# A nanobody against an actinomycete stress protein

## The starting interface

Our starting design was a nanobody modelled against a stress protein from Actinomycetes.

Target: MIRNVVVGRVREGVPAEAIERGLQALRDLTVDGVDFRLVAGLDLGLREGGASFAITGDFVDEDAYRTYDLDAEHNRIRAEMFAPISEIILRVQFRLPD

Starting nanobody, numbered sequentially rather than by an antibody scheme: EVQLQASGGGLVQAGGSLRLSCAASGSTFTILRMAWYRQSPGKERELVAKSVGGRTTYADSVKGRFTISNDAAKNTVDLQMNSLKPEDTAVYYCNAIARVYEGGDPIHRTVWGQGTQVTVSS

Co-folded model of the target and the binder:
Amino acid sequence: MIRNVVVGRVREGVPAEAIERGLQALRDLTVDGVDFRLVAGLDLGLREGGASFAITGDFVDEDAYRTYDLDAEHNRIRAEMFAPISEIILRVQFRLPD
Amino acid sequence: EVQLQASGGGLVQAGGSLRLSCAASGSTFTILRMAWYRQSPGKERELVAKSVGGRTTYADSVKGRFTISNDAAKNTVDLQMNSLKPEDTAVYYCNAIARVYEGGDPIHRTVWGQGTQVTVSS
């Protein structure tokens, strides 16, 4: 099991609605041949200096993750809905116990 | 668990029509994508038509002859097949990607229905 974690910070003045539109597009995304768990949300502001949003995804293996990562619609969402509003996006993938 | 039930196959003469139907059932789910695939003897399974968020995609060999439609209230997807040709003879499978909830977590899960035979005689 691979967990993908994405944490992003948007530019000043970006409304939460713009972030939420991108998150909802990912929640509705399908990738043929790939089953996955996806949970995403806005930062709660519980700590100063935090990010703006997070996305977690769970994939059965590395090939499932790579198929998701290379999906054309996934990458269109990233380029059109997240890149234009984001100052920084960080990604990490790590193994979960089976 | 989400299950798919396909129906509507059969034998038809070339130039005829058939309507395949697929119904999704189960506890708490949202259908994100519906599709029809087919497999002829000795060939790989191929996509025939899919519907994602109201957008439809068709294999080139069926464009203008086949129409996919869905009813979100009934969780059904149909494939209207017109102007059938002997080359359309295959086992047809419905397929979905559904968002299901396990312990409150949304899971994107692929589900396959049973195949239904379509035979087009010349």
């Amino acid at each position: 099991m691979i967990r993908n974690v994405v944490v992003g910070r948007v530019r000043e003045g970006v409304p939460a609605e713009a972030i939420e539109r991108g998150l909802q597009a990912l929640r509705d995304l399908t990738v043929d041949g790939v089953d996955f768990r996806l949970v995403a949300g806005l930062d709660l502001g519980l700590r100063e200096g935090g990010a703006s949003f997070a996305i977690t995804g769970d994939f059965v293996d590395e090939d499932a993750y790579r198929t998701y990562d290379l999906d054309a619609e996934h990458n269109r969402i990233r380029a059109e809905m997240f890149a234009p509003i984001s100052e920084i996006i960080l990604r990490v993938q790590f193994r979960l116990p089976d | 668990e989400v299950q798919l039930q396909a129906s509507g196959g059969g034998l038809v003469q070339a130039g005829g029509s058939l309507r395949l139907s697929c119904a999704a059932s189960g506890s708490t789910f949202t259908i994100l994508r519906m599709a029809w695939y087919r497999q002829s003897p000795g060939k790989e399974r191929e996509l025939v038509a899919k519907s994602v968020g109201g957008r439809t995609t068709y294999a080139d060999s069926v464009k203008g002859r086949f129409t996919i439609s869905n009813d979100a209230a009934k969780n059904t997807v149909d494939l209207q097949m017109n102007s059938l040709k002997p080359e359309d003879t295959a086992v047809y499978y419905c397929n979905a990607i559904a968002r299901v909830y396990e312990g409150g977590d949304p899971i994107h899960r692929t589900v396959w229905g049973q195949g239904t035979q379509v035979t087009v005689s010349s």

All structures and binding effects here were computed, not measured.

The binder gathered around a target loop between a helix and a strand. Its L32 and R33 in CDR1, with I97 in CDR3, rested against target T30, while R33 and CDR2's K50 formed salt bridges to target D32. The rest of CDR3 reached the helix and followed the strand. Each mutant was compared with its parent, the best design up to then. Every change named is in the binder.

## CDR3 and its neighbours

We began with R99H/I107D. R99 had hydrogen-bonded to the target's R27 backbone and paired with D28, while I107 lay against target R37. The mutant was predicted to underperform the parent badly and had no reliable pose. Perhaps aspartate offered too little nonpolar surface at 107.

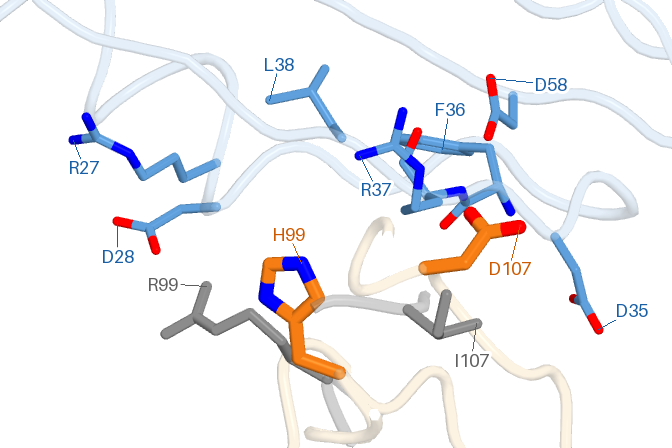
R99H/I107D on the parent's pose near target R27, D28 and R37, with old side chains gray, new ones orange and target residues blue. Each close-up shows one of several predicted models, with close polar atoms joined by dashes; only those that persist from model to model count as bonds in the text.

In V52I/I97K, CDR2's V52 had only grazed target T30, whereas I97 sat against it. The predicted verdict was strongly destabilizing, with no dependable pose. Burying lysine's charge may have been costly.

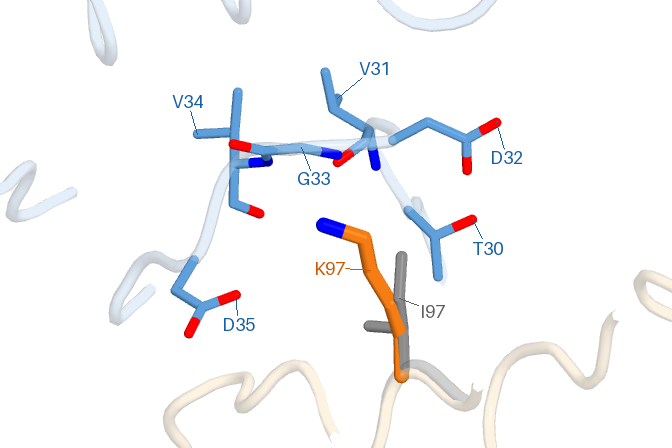
I97K on the parent's pose near target T30 and D32.

Next came R99E/H108R. Alongside R99 at the helix, H108 had hydrogen-bonded to the target's R27 and L29 backbones and met F36 through both backbone and packing. Predicted binding worsened sharply, and the pose became uncertain. Glutamate might repel target D28, and arginine might not fit histidine's niche.

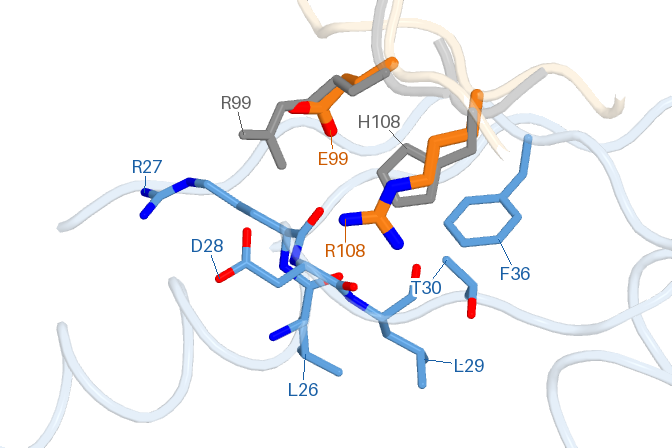
R99E/H108R on the parent's pose near target R27, D28 and F36.

I97F/H108R replaced the isoleucine on target T30 and that same histidine on F36. The target was expected to be bound far worse than by the parent. No convincing arrangement emerged, and either larger side chain could have crowded the loop.

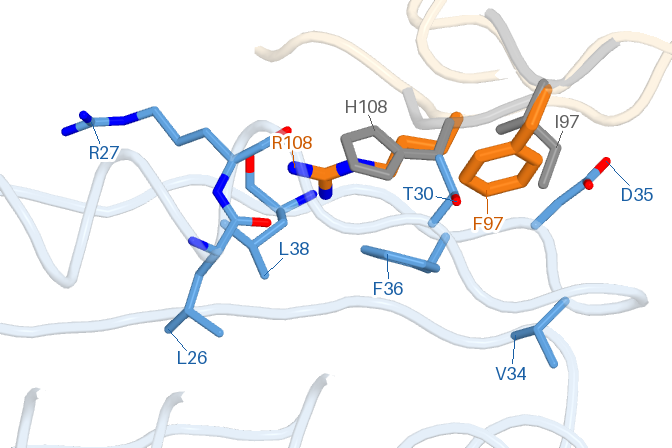
I97F/H108R on the parent's pose near target T30 and F36.

Along the strand, D105E/P106A altered residues lying against target R37 and V39, respectively. This mutant appeared, in the model, to fall far behind the parent, without a trustworthy pose. Losing proline's rigidity may have loosened CDR3.

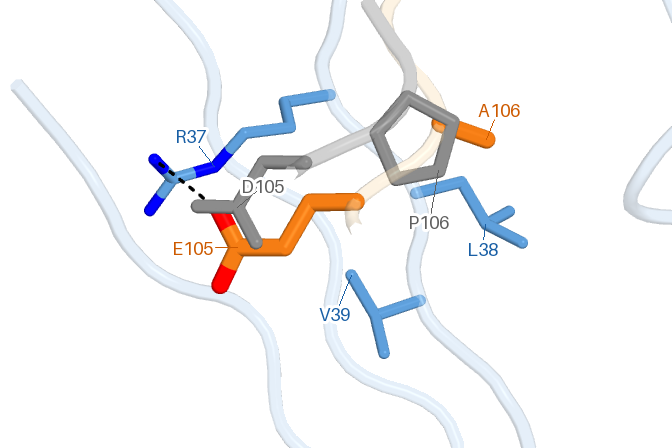
D105E/P106A beside target R37, L38 and V39.

L32S/R109I changed the leucine on target T30 and an arginine that merely brushed target D35. The computed verdict was heavily destabilizing, and the placement was unclear. Serine would offer less packing, and isoleucine no charge to complement the aspartate.

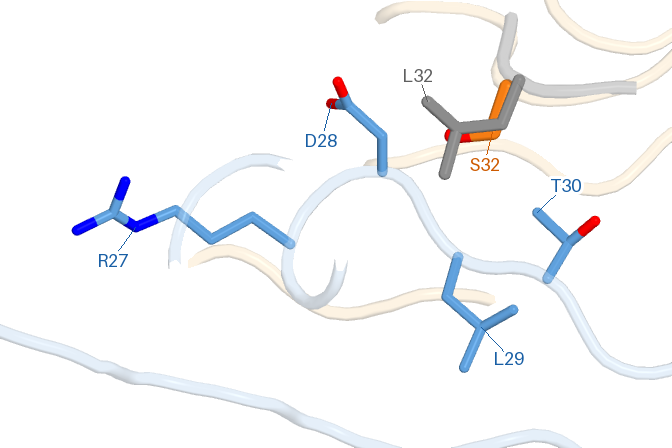
L32S near target D28, L29 and T30.

V52I/H108N involved the valine skimming target T30 and the histidine bonded to the target's backbone. Modelled binding dropped steeply, leaving no credible pose. Asparagine can hydrogen-bond, but perhaps could not replace a ring against target F36.

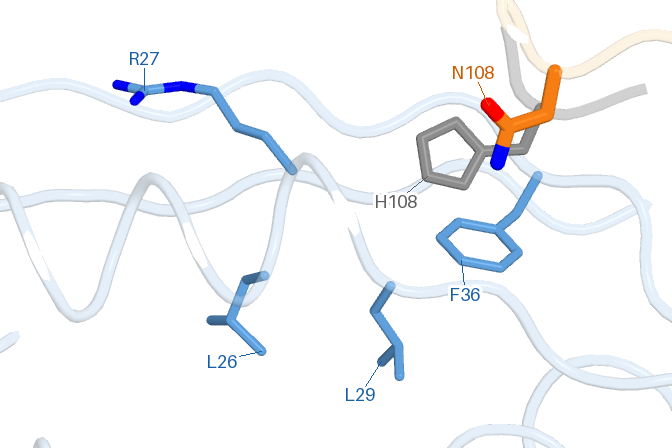
H108N near target R27, L29 and F36.

## Around target T30 and the flanking strand

With L32I/V52I, we came to a close contact and a marginal one, both with target T30. Binding was predicted to be much weaker than the parent's, with the pose in doubt. The contacts did not explain why such mild changes cost so much.

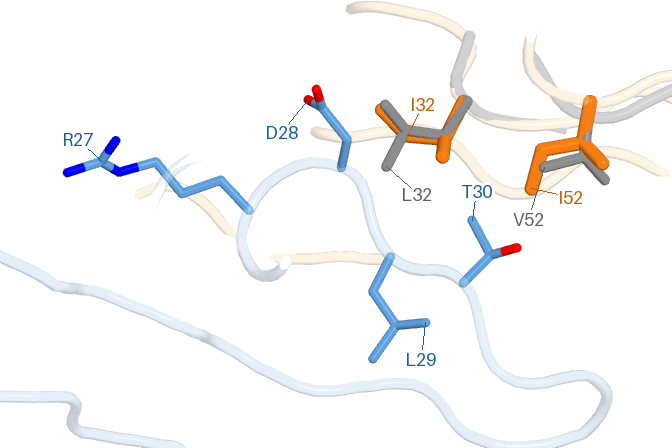
L32I/V52I on the parent's pose near target L29 and T30.

I97L/R99E altered the packing on target T30 and the arginine paired with target D28. The mutant was predicted to trail the parent widely and could not be placed reliably. Repulsion from D28 was again plausible, though leucine's different shape might also have mattered.

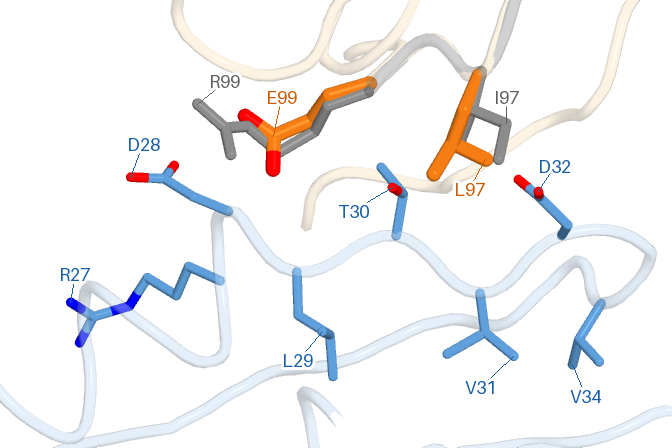
I97L/R99E on the parent's pose near target D28 and T30.

I97H/H108Q returned to the residues on target T30 and F36. It was predicted to be strongly destabilizing, with no settled pose. A polar ring at 97 and a flexible amide at 108 may both have packed poorly.

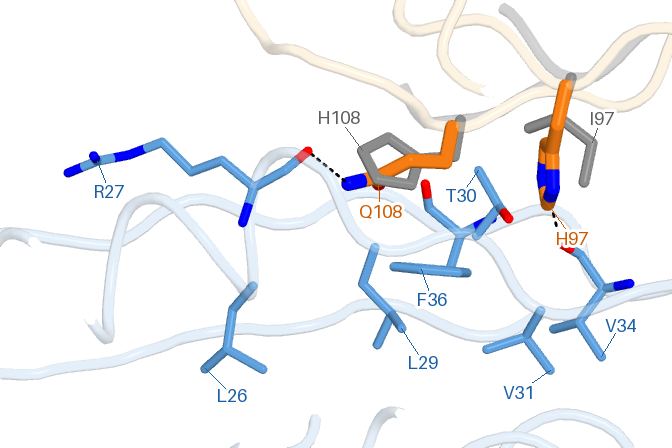
I97H/H108Q near target R27, T30 and F36.

In R33L/I107L, the arginine had touched target T30 and paired with D32, while the isoleucine met target R37. Computed binding deteriorated greatly, and no clear pose remained. Leucine at 33 could give D32 no polar partner, a possible cause.

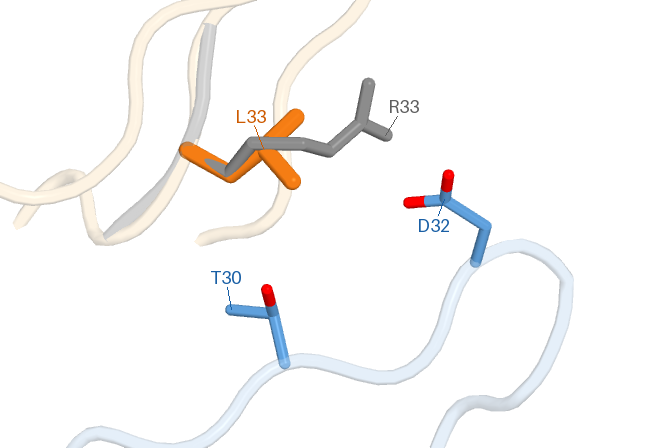
R33L on the parent's pose near target T30 and D32.

R33P/T110F replaced that arginine and a threonine whose backbone and side chain hydrogen-bonded to target D35. We could expect the target to be held far less well than by the parent. The pose was unresolved; proline may have distorted CDR1, and phenylalanine lacks threonine's hydroxyl.

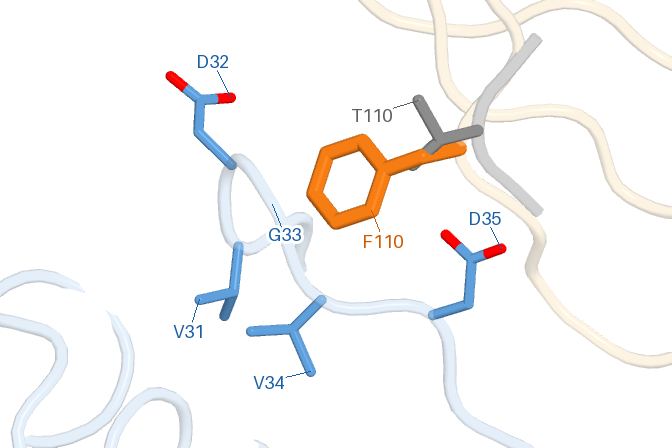
T110F on the parent's pose near target V34 and D35.

L32I/I107V reshaped the side chains against target T30 and R37. The model put it far below the parent, with no firm placement. Earlier branching at 32 or reduced surface at 107 might have spoiled the fit.

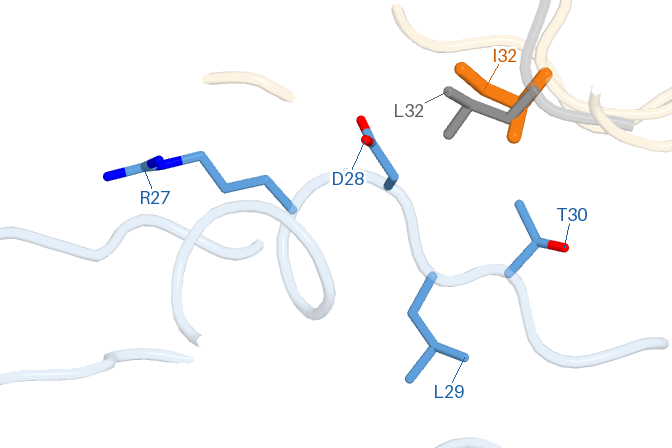
L32I near target R27, D28 and T30.

R33Q/V52K changed the arginine on target T30 and D32 and the valine at the edge of T30. The predicted verdict was stabilizing, and this mutant became the parent. Q33 hydrogen-bonded to target T30 and D32 while still packing against T30, and K52 added its own hydrogen bond to T30. Satisfying this polar loop probably outweighed the lost salt bridge, though neither change was tested alone.

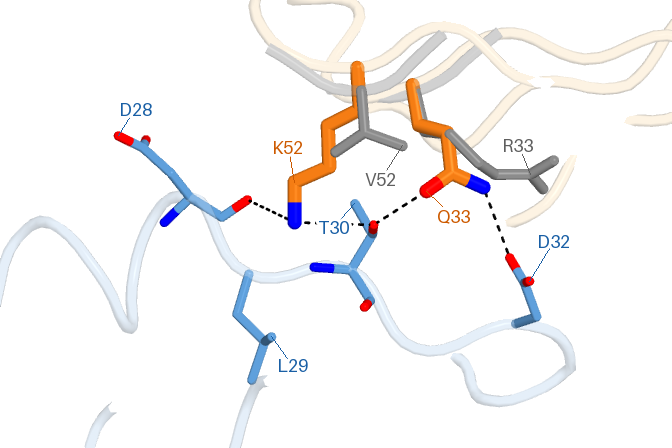
R33Q/V52K beside target D28, T30 and D32.

## Across the loop, helix and strand

On that background, L32I/R109H altered the leucine against target T30 and the arginine lightly touching target D35. Predicted binding fell far below the new parent's, without a reliable pose. L32I had now featured repeatedly in large losses, suggesting that leucine's shape mattered, although it always had a companion change.

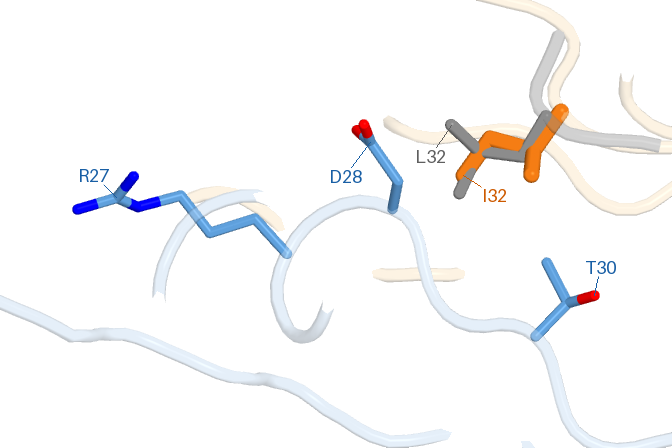
L32I beside target R27, D28 and T30.

K52A/R99Q replaced the lysine bonded to target T30 and the arginine holding target R27 and D28. The target was predicted to be bound much worse than by the parent, and the arrangement was uncertain. Alanine could not supply lysine's hydrogen bond, which may have contributed.

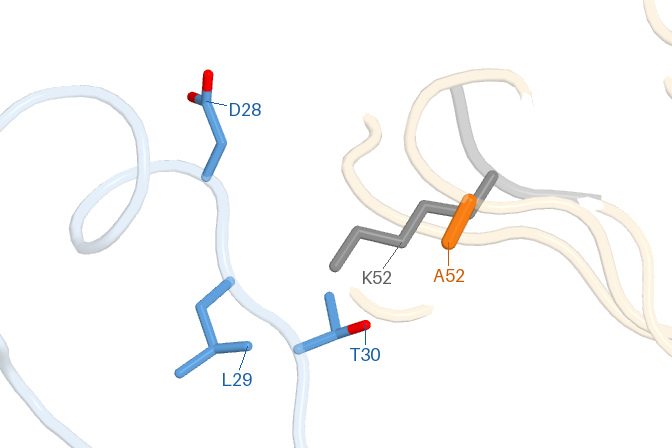
K52A near target D28, L29 and T30.

R99M/I107W changed that same arginine at the helix and the isoleucine on target R37. It was predicted to outbind the parent, and both changes were carried forward. M99 made no lasting target contact, but W107 spread across target M1, F36, R37 and D58. Binder R109 also now packed against target D35 and formed a salt bridge with it. The broad indole ring probably drove the gain, though no mutant isolated it. R99's contacts were evidently dispensable here, so their loss alone need not explain the earlier results.

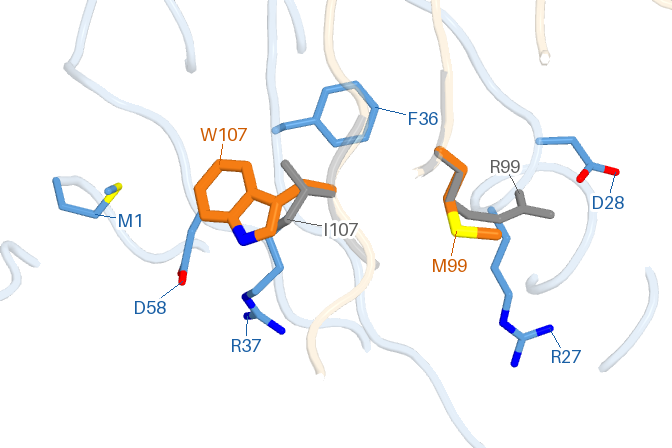
R99M/I107W near target M1, D28, F36, R37 and D58.

K52I/R109P replaced a lysine that by now packed on target T30 and hydrogen-bonded to it and to the D28 backbone, along with the arginine paired with target D35. The computed verdict was severely destabilizing, with no convincing pose. Neither replacement could reproduce those polar contacts, and proline may have bent CDR3.

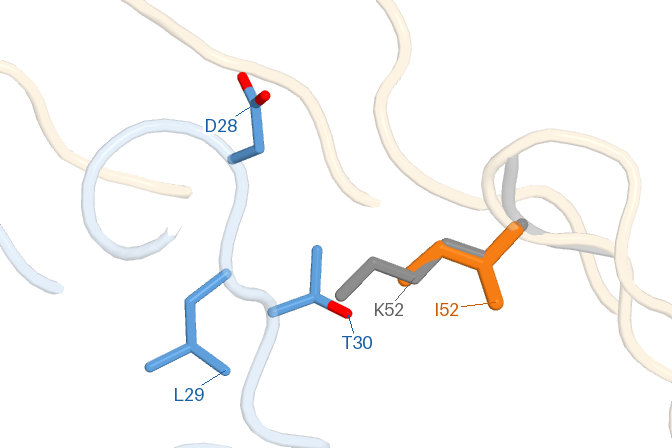
K52I on the parent's pose near target D28, L29 and T30.

## What the target asked of a binder

The best design overall carried R33Q/V52K/R99M/I107W. It was predicted to bind far better than the start, with moderate confidence in its interface.

Final nanobody: EVQLQASGGGLVQAGGSLRLSCAASGSTFTILQMAWYRQSPGKERELVAKSKGGRTTYADSVKGRFTISNDAAKNTVDLQMNSLKPEDTAVYYCNAIAMVYEGGDPWHRTVWGQGTQVTVSS

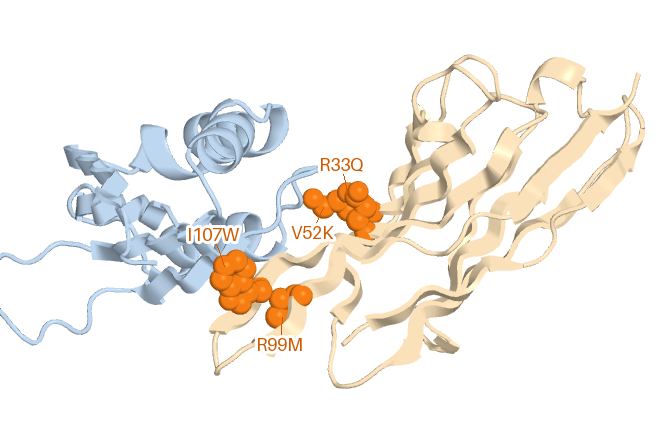
The final complex, with the target pale blue, the binder pale orange and side chains differing from the start as orange spheres.

At the target's T30–D32 loop, the predictions favored hydrogen-bonding side chains, binder Q33 and K52, backed by nonpolar packing from L32 and I97 and by K50's salt bridge to target D32.

Along the strand, they favored a large aromatic at binder position 107. Beside it, D105 rested on target R37, and P106 touched target V39 and made a backbone hydrogen bond with L38. Binder H108 linked the target's R27 and L29 backbones to F36, while positively charged R109 and hydroxyl-bearing T110 held target D35. Position 99 needed no steady contact in this design.

The predictions argued against nonpolar side chains at binder positions 33 and 52, glutamate at 99, small or acidic residues at 107, and replacing L32, I97, H108, R109, T110 or the D105–P106 pair. Because changes always came in pairs, those cautions were inferences rather than verdicts on single residues.